# Reading the interface between a minibinder and a DUF3168 protein

The starting design is an 80-residue minibinder that lays its beta strands against the strands and loops of a DUF3168 domain-containing protein. All structures and binding outcomes here are computed, and none has been measured.

Target: MPDSIREQVVQAFADRLNAKRGEQLDSEQELPARVIWDPSETAEKLKYRKYEMTLTLNVGEMAKRDLTINSSVQGNQMLAALLDNALASDQTLGGLCKHISYTDSVLDSPDGGQNEMIILVTFQVVYETSNTSPYE

Starting design: HRRRIRIRARELSGTIMIVIRLDDGGKILLLMDPSPESRIRTRAFGNDLEFSYADNHITVDDGREAHTFPVGTTLDLELN

Co-folded model of the target and the binder:
């Protein structure tokens, strides 16, 4: 069965970030690790039998806490690296989409003595499909 | 003796982010939709946990009872 354009977009973005598809991370796995999840999408009807799709992607990342630096510094380093991986090269994902935008992020606020850092980062990806087929 | 977890839930861009802090120092990240049909399951200290959402509240069922708390807050829970 062929992949929809949406599926191709999500998988290409996951590959770029070396993220697995899913909605869970666990500190028992090898870290650092990233997951990508596509919770929602909106469609806008265009002329000439097309939809413009705005796809929301959540990227979660877990990493071991570096106790030699402030947690905010570590969180900012994690965010900067993830944004660079996502946005520094071809924002069309090889022609699958029009562009990728960073929209927001959150750092899970660590208490003292925590072993792991978590960030959640949200992107929007804009792409087009046929208004009669998700494969085109 | 019993194991302890701390569960924090918050919303970001229409997604519920749940972080479970285990008393051994470990963490679990869960992502779920803010929809009454949404369910996500995990294990902590050998206990099955099921999370659901309604009316800006998270419910966690630990196999014995259900515990409900608002999104934006923290729940401390003891497991067997």
């Amino acid at each position: 069965m062929p992949d929809s354009i949406r599926e191709q977009v999500v998988q290409a973005f996951a590959d770029r970030l070396n993220a697995k598809r899913g909605e869970q991370l666990d500190s028992e796995q090898e870290l650092p690790a990233r997951v990508i999840w596509d919770p929602s999408e909106t469609a806008e009807k265009l002329k000439y039998r097309k939809y413009e799709m705005t796809l929301t992607l959540n990227v979660g990342e877990m990493a071991k806490r570096d106790l030699t630096i402030n947690s905010s510094v570590q969180g900012n380093q994690m965010l900067a690296a993830l944004l660079d991986n996502a946005l520094a090269s071809d924002q069309t994902l090889g022609g699958l989409c029009k562009h990728i935008s960073y929209t927001d992020s959150v750092l899970d606020s660590p208490d003292g003595g925590q072993n792991e850092m978590i960030i959640l980062v949200t992107f929007q990806v804009v792409y087009e499909t046929s208004n009669t087929s998700p494969y085109e | 003796h019993r194991r302890r977890i701390r569960i924090r839930a918050r919303e970001l861009s229409g997604t519920i982010m749940i972080v479970i802090r285990l008393d051994d120092g470990g963490k679990i990240l869960l992502l779920m939709d803010p929809s009454p049909e949404s369910r996500i399951r995990t294990r902590a200290f050998g206990n099955d946990l099921e999370f659901s959402y309604a009316d800006n509240h998270i419910t966690v069922d630990d196999g014995r009872e259900a515990h409900t708390f608002p999104v934006g807050t923290t729940l401390d829970l003891e497991l067997n």

On the binder's third strand, Lys27, Leu29 and Leu31 pair backbone to backbone with the target's Ser27, Leu25 and Glu23. The second strand rests on target Trp37, Val106, Ile118 and Leu120, while arginines on the first two strands reach target Asp108 and Asp111.

Each mutant is made from, and compared with, the best design so far, called the reference. Changes are always in the binder.

## The third strand and nearby loops

Q: Binder Ser13, in a loop, touches target Asp104 and Thr122, and binder Lys27 forms a salt bridge with target Asp108. What do S13Q and K27Q do together?

A: Predicted affinity stays about level, and the reference stands. Gln13 keeps both partners, while Gln27 keeps the backbone pairing without the salt bridge. Binder Arg10 now bridges to target Asp108, which may compensate.

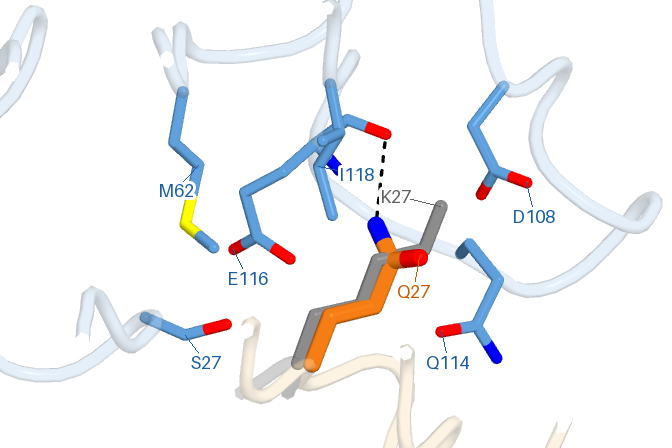
K27Q, with the old side chain in gray, the new one in orange, and target residues including Asp108 and Gln114 in blue. In every panel, a dashed line is a polar contact in that particular model; the discussion ignores those that don't recur across predictions.

Q: K27R keeps the positive charge facing target Asp108, and M32Y replaces a third-strand methionine that grazes target Trp37. How does this mutant fare?

A: It scores below the reference. Arg27 retains the salt bridge but loses hydrogen bonds to target Gln114 and the Glu116 backbone, and Tyr32 finds no lasting partner. Either change could be responsible.

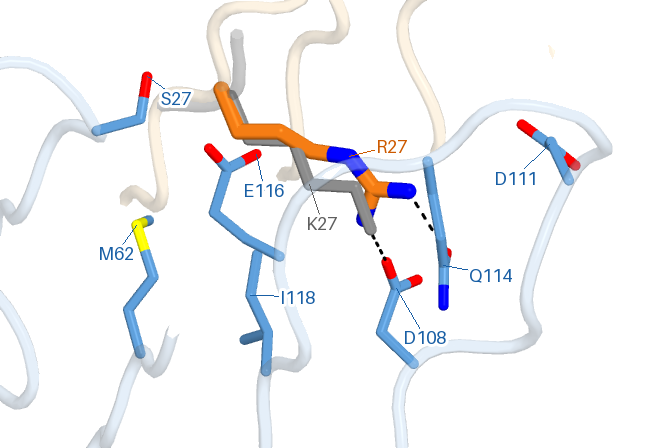
K27R beside target Asp108, Gln114 and Glu116.

Q: Binder Ser13 hydrogen-bonds to target Asp104, and the backbone of third-strand Gly25 to target Asn115. What follows from S13T with G25L?

A: The pair is predicted to weaken binding. Both bonds disappear and the binder shifts, setting Thr13 against target Val106 and Leu120. Glycine may permit a backbone shape that leucine disfavors, though neither change is tested alone.

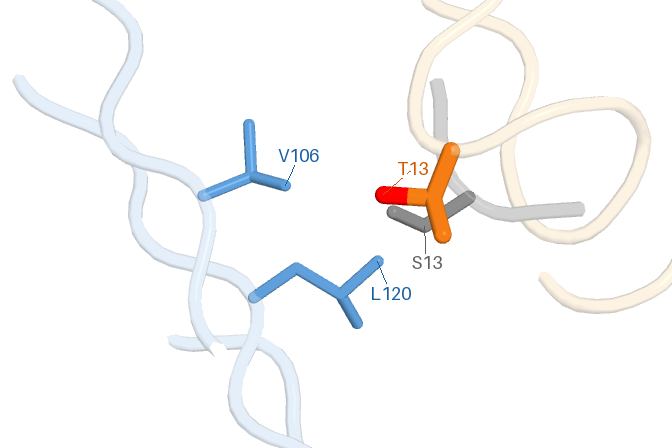
S13T near target Val106 and Leu120, with the old binder overlaid on the new pose.

Q: Asp33, in a binder loop, brushes target Trp37 and Pro39. What does D33A do?

A: Predicted affinity increases, and D33A joins the reference. Ala33 only skims target Trp37, so no new contact explains the gain. Possibly it helps to remove a charge, which prefers water, from beside a nonpolar patch.

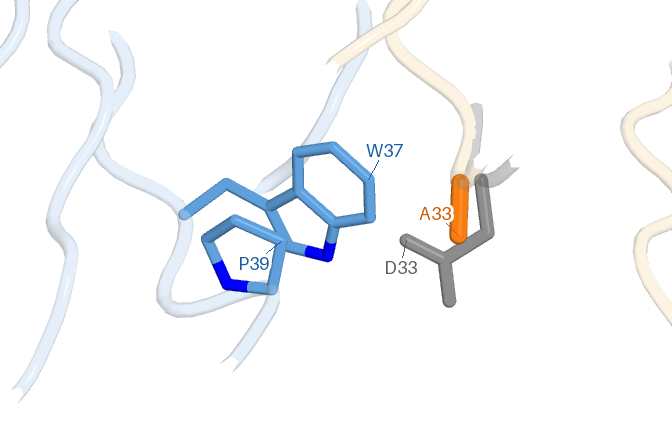
D33A next to target Trp37 and Pro39.

Q: Binder Gly25 now lightly touches target Gly113, Asn115 and Glu116, and binder Met32 still grazes target Trp37. How do G25Y and M32L compare with the reference?

A: The mutant scores below it. Leu32 gains backbone pairing with target Glu23 and contact with Leu120, but Tyr25 holds nothing, and binder Lys27 loses its salt bridge. Both bulky replacements for Gly25 accompany a decline, hinting that glycine suits this spot.

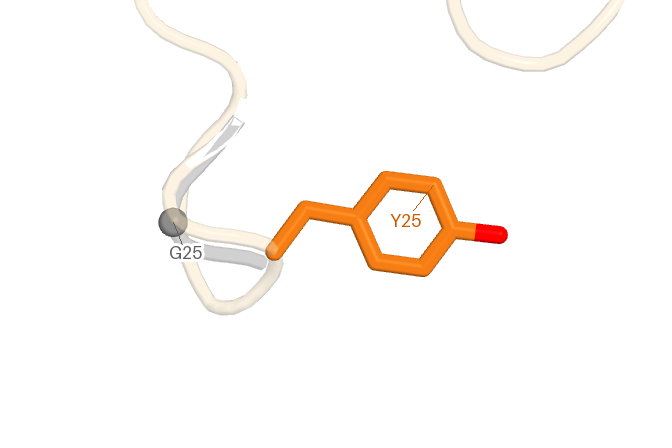
G25Y, with the old binder overlaid on the new pose and no target residue near enough to draw.

## The central face and its surroundings

Q: Neither Leu22, on the binder's second strand, nor its loop residue Asn56 keeps in contact with the target. What happens with L22K and N56D?

A: They are predicted to strengthen binding, and both are carried forward. Lys22 forms a salt bridge with target Glu28, while Asp56 has no target partner. The new charge pair is the likelier cause, but the two changes are not separated.

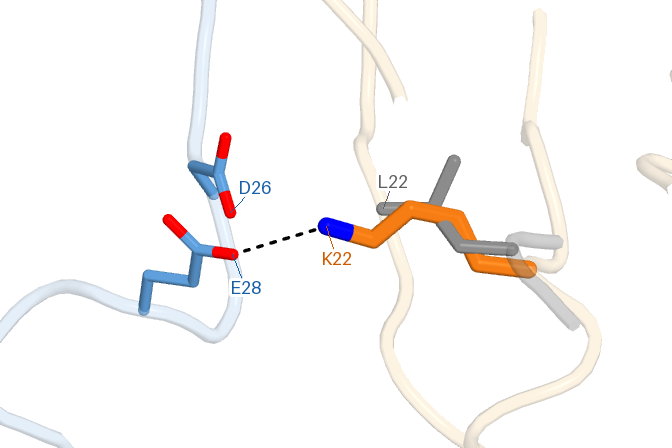
L22K with target Asp26 and Glu28.

Q: Binder Leu31 pairs with the backbone of target Glu23 and nestles against Trp37 and Leu120. What is the effect of L31V?

A: Predicted affinity decreases sharply. Val31 still reaches target Trp37 and Leu120, but the backbone pairing is gone, as is binder Lys22's salt bridge. The shorter side chain probably cannot fill this patch while the strand stays paired.

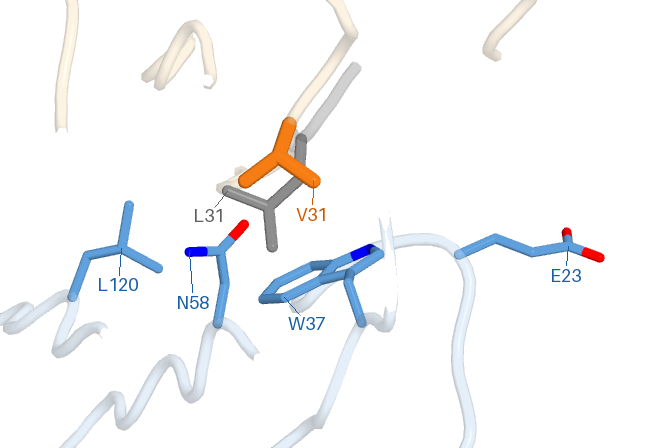
L31V among target Glu23, Trp37 and Leu120.

Q: S13N alters the serine bonded to target Asp104, and V19T a second-strand valine lying against target Asp108 and Ile118. Where does this mutant land?

A: It scores below the reference. Asn13 preserves the serine's contacts, whereas Thr19 lets go of target Ile118. Putting a hydroxyl in place of a methyl beside that nonpolar residue is a plausible cost, although S13N may contribute.

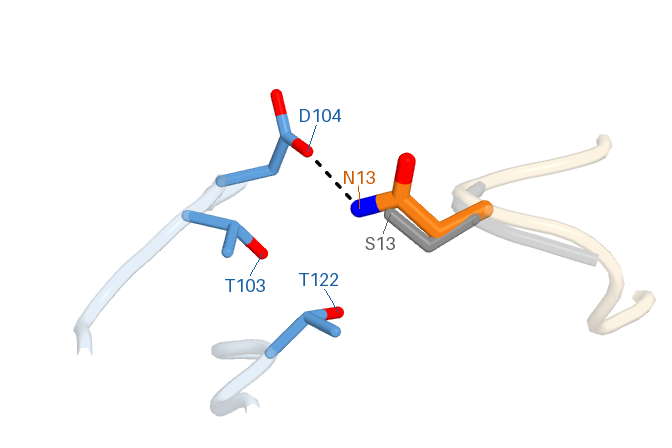
S13N beside target Asp104 and Thr122.

Q: Glu50, on the binder's fifth strand, has no regular partner on the target. What does E50V do?

A: Predicted affinity is essentially unchanged, and the change is not kept. Val50 also stays out of the interface, which is presumably why.

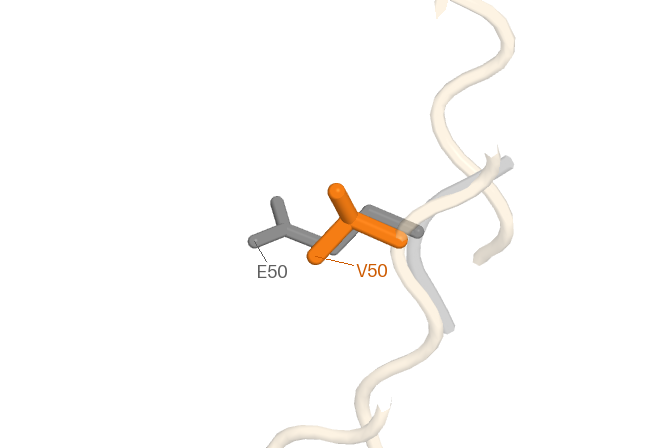
E50V, with no target residue close enough to show.

Q: Binder Leu30 leans on target Gln24, and its neighbor Leu31 on target Glu23, Trp37 and Leu120. What about L30F with L31F?

A: This mutant scores far below the reference. Phe30 keeps its partner, and Phe31 adds target Val35 but loses the pairing with Glu23. Valine broke the same bond, which suggests that position 31 needs leucine's shape as well as its hydrophobicity, though Phe30 may share the blame.

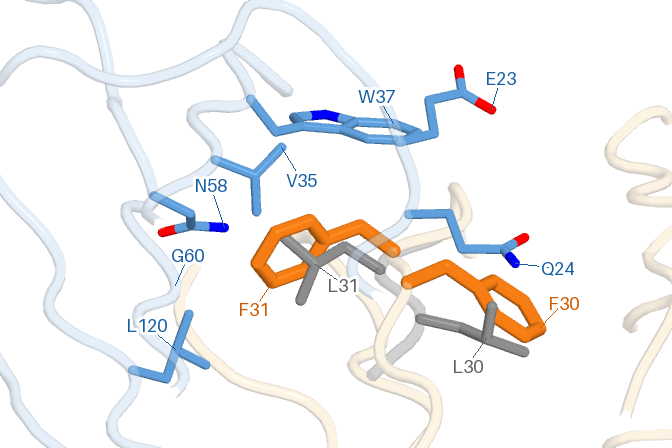
L30F and L31F with target Glu23, Gln24, Val35 and Trp37.

Q: Thr15, on the binder's second strand, rests on target Trp37 and hydrogen-bonds to Asn58. How does T15I fare?

A: It is predicted to weaken binding. Ile15 touches both residues and target Pro39 too, but has no hydroxyl for the hydrogen bond. The extra packing apparently does not repay that loss.

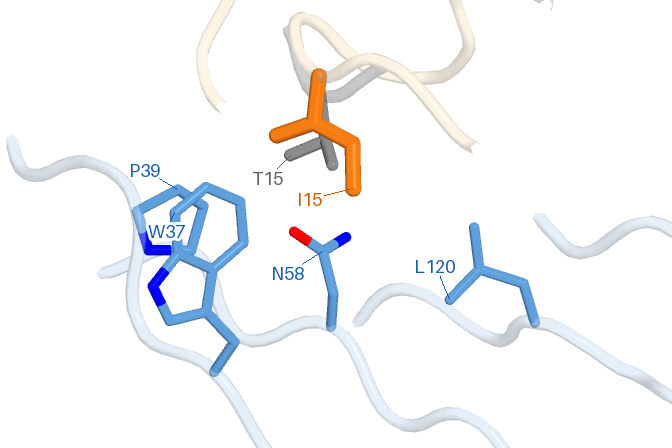
T15I against target Trp37, Pro39 and Asn58.

## The paired strands and their flanks

Q: Binder Gly26, on the third strand, skims target Ser27 and Glu116, and binder Thr42, on the fourth, skims target Gln24. What comes of G26R with T42L?

A: Predicted affinity decreases. Arg26 forms salt bridges with target Asp26 and Glu28, but binder Lys22 loses its own, and Leu42 adds no contact. The arginine may largely be competing for a charge that already had a partner.

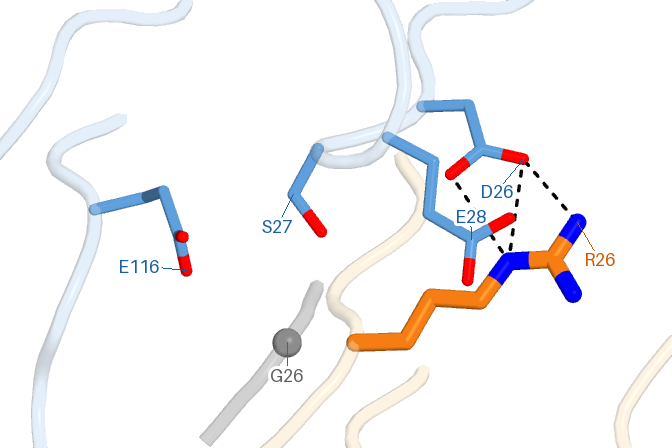
G26R near target Asp26 and Glu28.

Q: Binder Lys27 bridges to target Asp108, and binder Leu29 lies against target Leu25 and Ile118. What do K27E and L29V do?

A: Together they are predicted to weaken binding. Glu27 gives up the bridge and sits near the like charge of target Glu116, while Val29 loses its packing against target Leu25. From this mutant alone, either could be the cause.

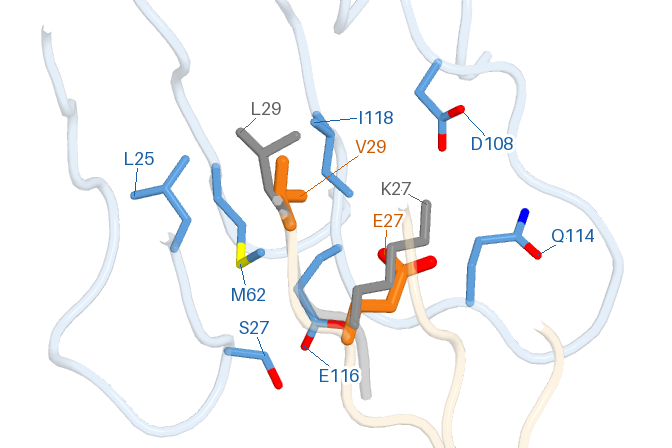
K27E and L29V with target Leu25, Asp108, Glu116 and Ile118.

Q: What does L29V do by itself, at that same contact with target Leu25 and Ile118?

A: It scores far below the reference. Val29 keeps the backbone pairing but again loses side-chain contact with target Leu25, and binder Met17 and Val19 lose some packing too. Leucine's reach seems to matter. The decline was milder with K27E present, which the contacts do not explain.

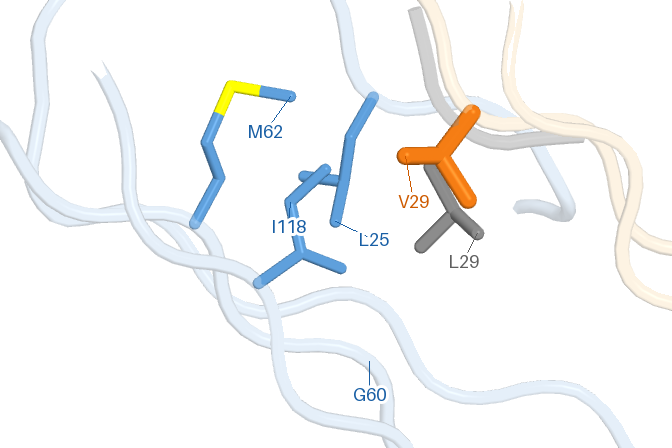
L29V among target Leu25, Gly60 and Ile118.

Q: The binder's first-strand Arg6 now only brushes target Asp111, and its fourth-strand Ile40 rests on target Gln24. How do R6M and I40V turn out?

A: Predicted affinity decreases. Met6 has no stable contact, and Val40 scarcely reaches target Gln24. Less positive charge near an acidic loop, looser packing, or both could account for it.

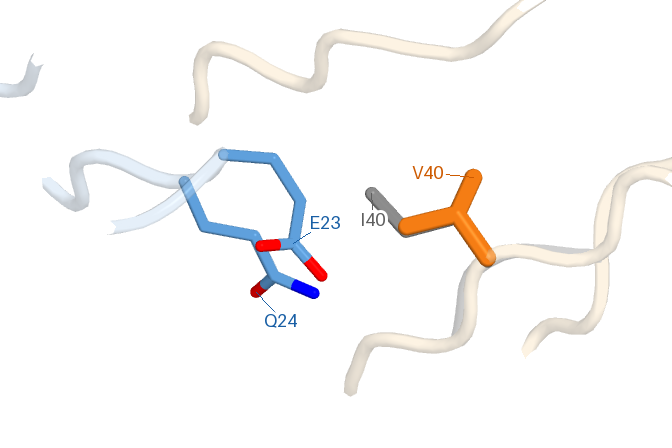
I40V beside target Glu23 and Gln24.

Q: K27H replaces the lysine facing target Asp108, and L31H the leucine on target Trp37 and Leu120. What is the result?

A: The pair is predicted to weaken binding greatly. His27 loses the salt bridge, though it hydrogen-bonds to target Gln114 and Glu116. His31 bonds to target Asn58 but leaves Leu120 and the Glu23 backbone. Every replacement for Leu31 has broken that pairing, making L31H the stronger suspect.

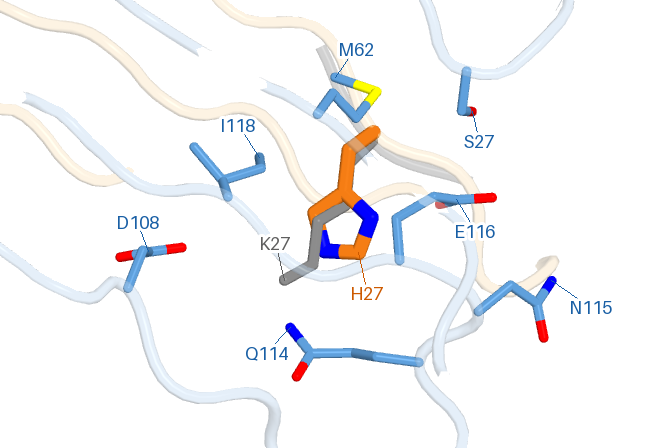
K27H with target Asp108, Gln114 and Glu116.

Q: L29S puts a small polar residue where leucine meets target Leu25 and Ile118. What happens?

A: Predicted affinity decreases steeply. The binder slides, and its Ser29 pairs with target Ser27 instead of Leu25 and hydrogen-bonds to Glu116. Leucine's nonpolar bulk probably helps hold the strands in register.

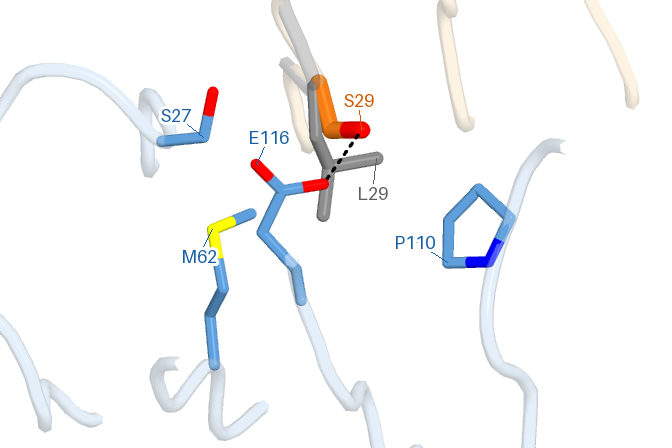
L29S near target Ser27 and Glu116, with the old binder overlaid on the new pose.

Q: Leu12, on the binder's first strand, covers target Asp104, Ser105, Val106 and Leu120, while binder Lys27 reaches target Asp108, Gln114 and Ile118. What do L12I and K27S do?

A: The mutant scores above the reference and replaces it. Ile12 keeps all its partners except target Leu120. Binder Ser27 retains the backbone pairing and hydrogen-bonds to target Glu116. Binder Arg10 takes up the salt bridge to target Asp108, and binder Arg21 leaves target Asp111 for Pro110 and the Asp108 backbone. The small serine may make room for Arg21, but neither change can be credited alone.

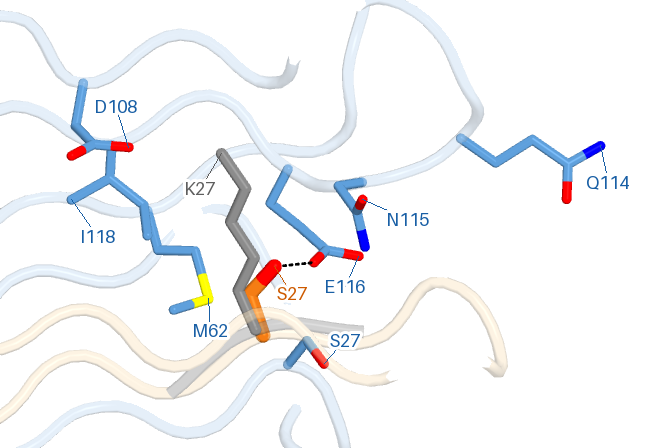
K27S among target Ser27, Asp108 and Glu116.

## The interface as a whole

The best design carries L12I, L22K, K27S, D33A and N56D. It scores far above the starting design, and its interface is predicted with confidence.

Final design: HRRRIRIRAREISGTIMIVIRKDDGGSILLLMAPSPESRIRTRAFGNDLEFSYADDHITVDDGREAHTFPVGTTLDLELN

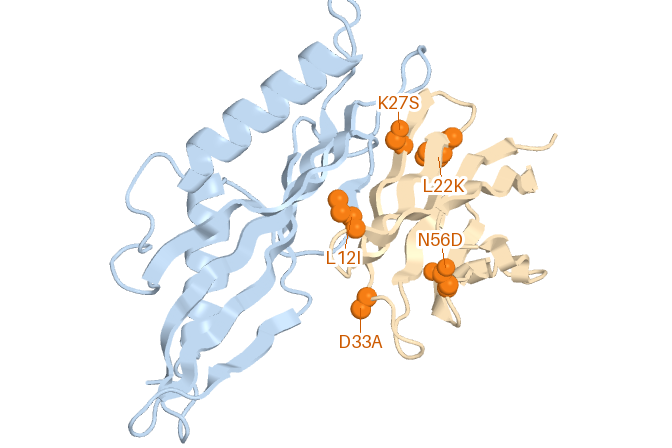
The final complex, with the target in pale blue, the binder in pale orange, and side chains that differ from the start as orange spheres.

The predictions favor, above all, a binder strand paired with target Glu23, Leu25 and Ser27 and anchored by two leucines. Binder Leu29 fits against target Leu25 and Ile118, and binder Leu31 against target Trp37 and Leu120. Even valine is costly at either position. Alongside, they favor threonine at binder position 15 for its hydrogen bond to target Asn58, and the best design retains nonpolar Met17 and Val19.

Around this core, the favored design meets the target's acids with positive side chains: binder Lys22 for Glu28, and binder Arg8, Arg10 and Arg21 for Asp108. Binder position 27 can then be small and polar, and position 33 does better with alanine than aspartate. The predictions argue against reshaping either leucine or removing the hydroxyl of Thr15. Less certainly, since these changes came in pairs, they also argue against a polar residue at binder position 19 and bulky replacements for Gly25 and Gly26.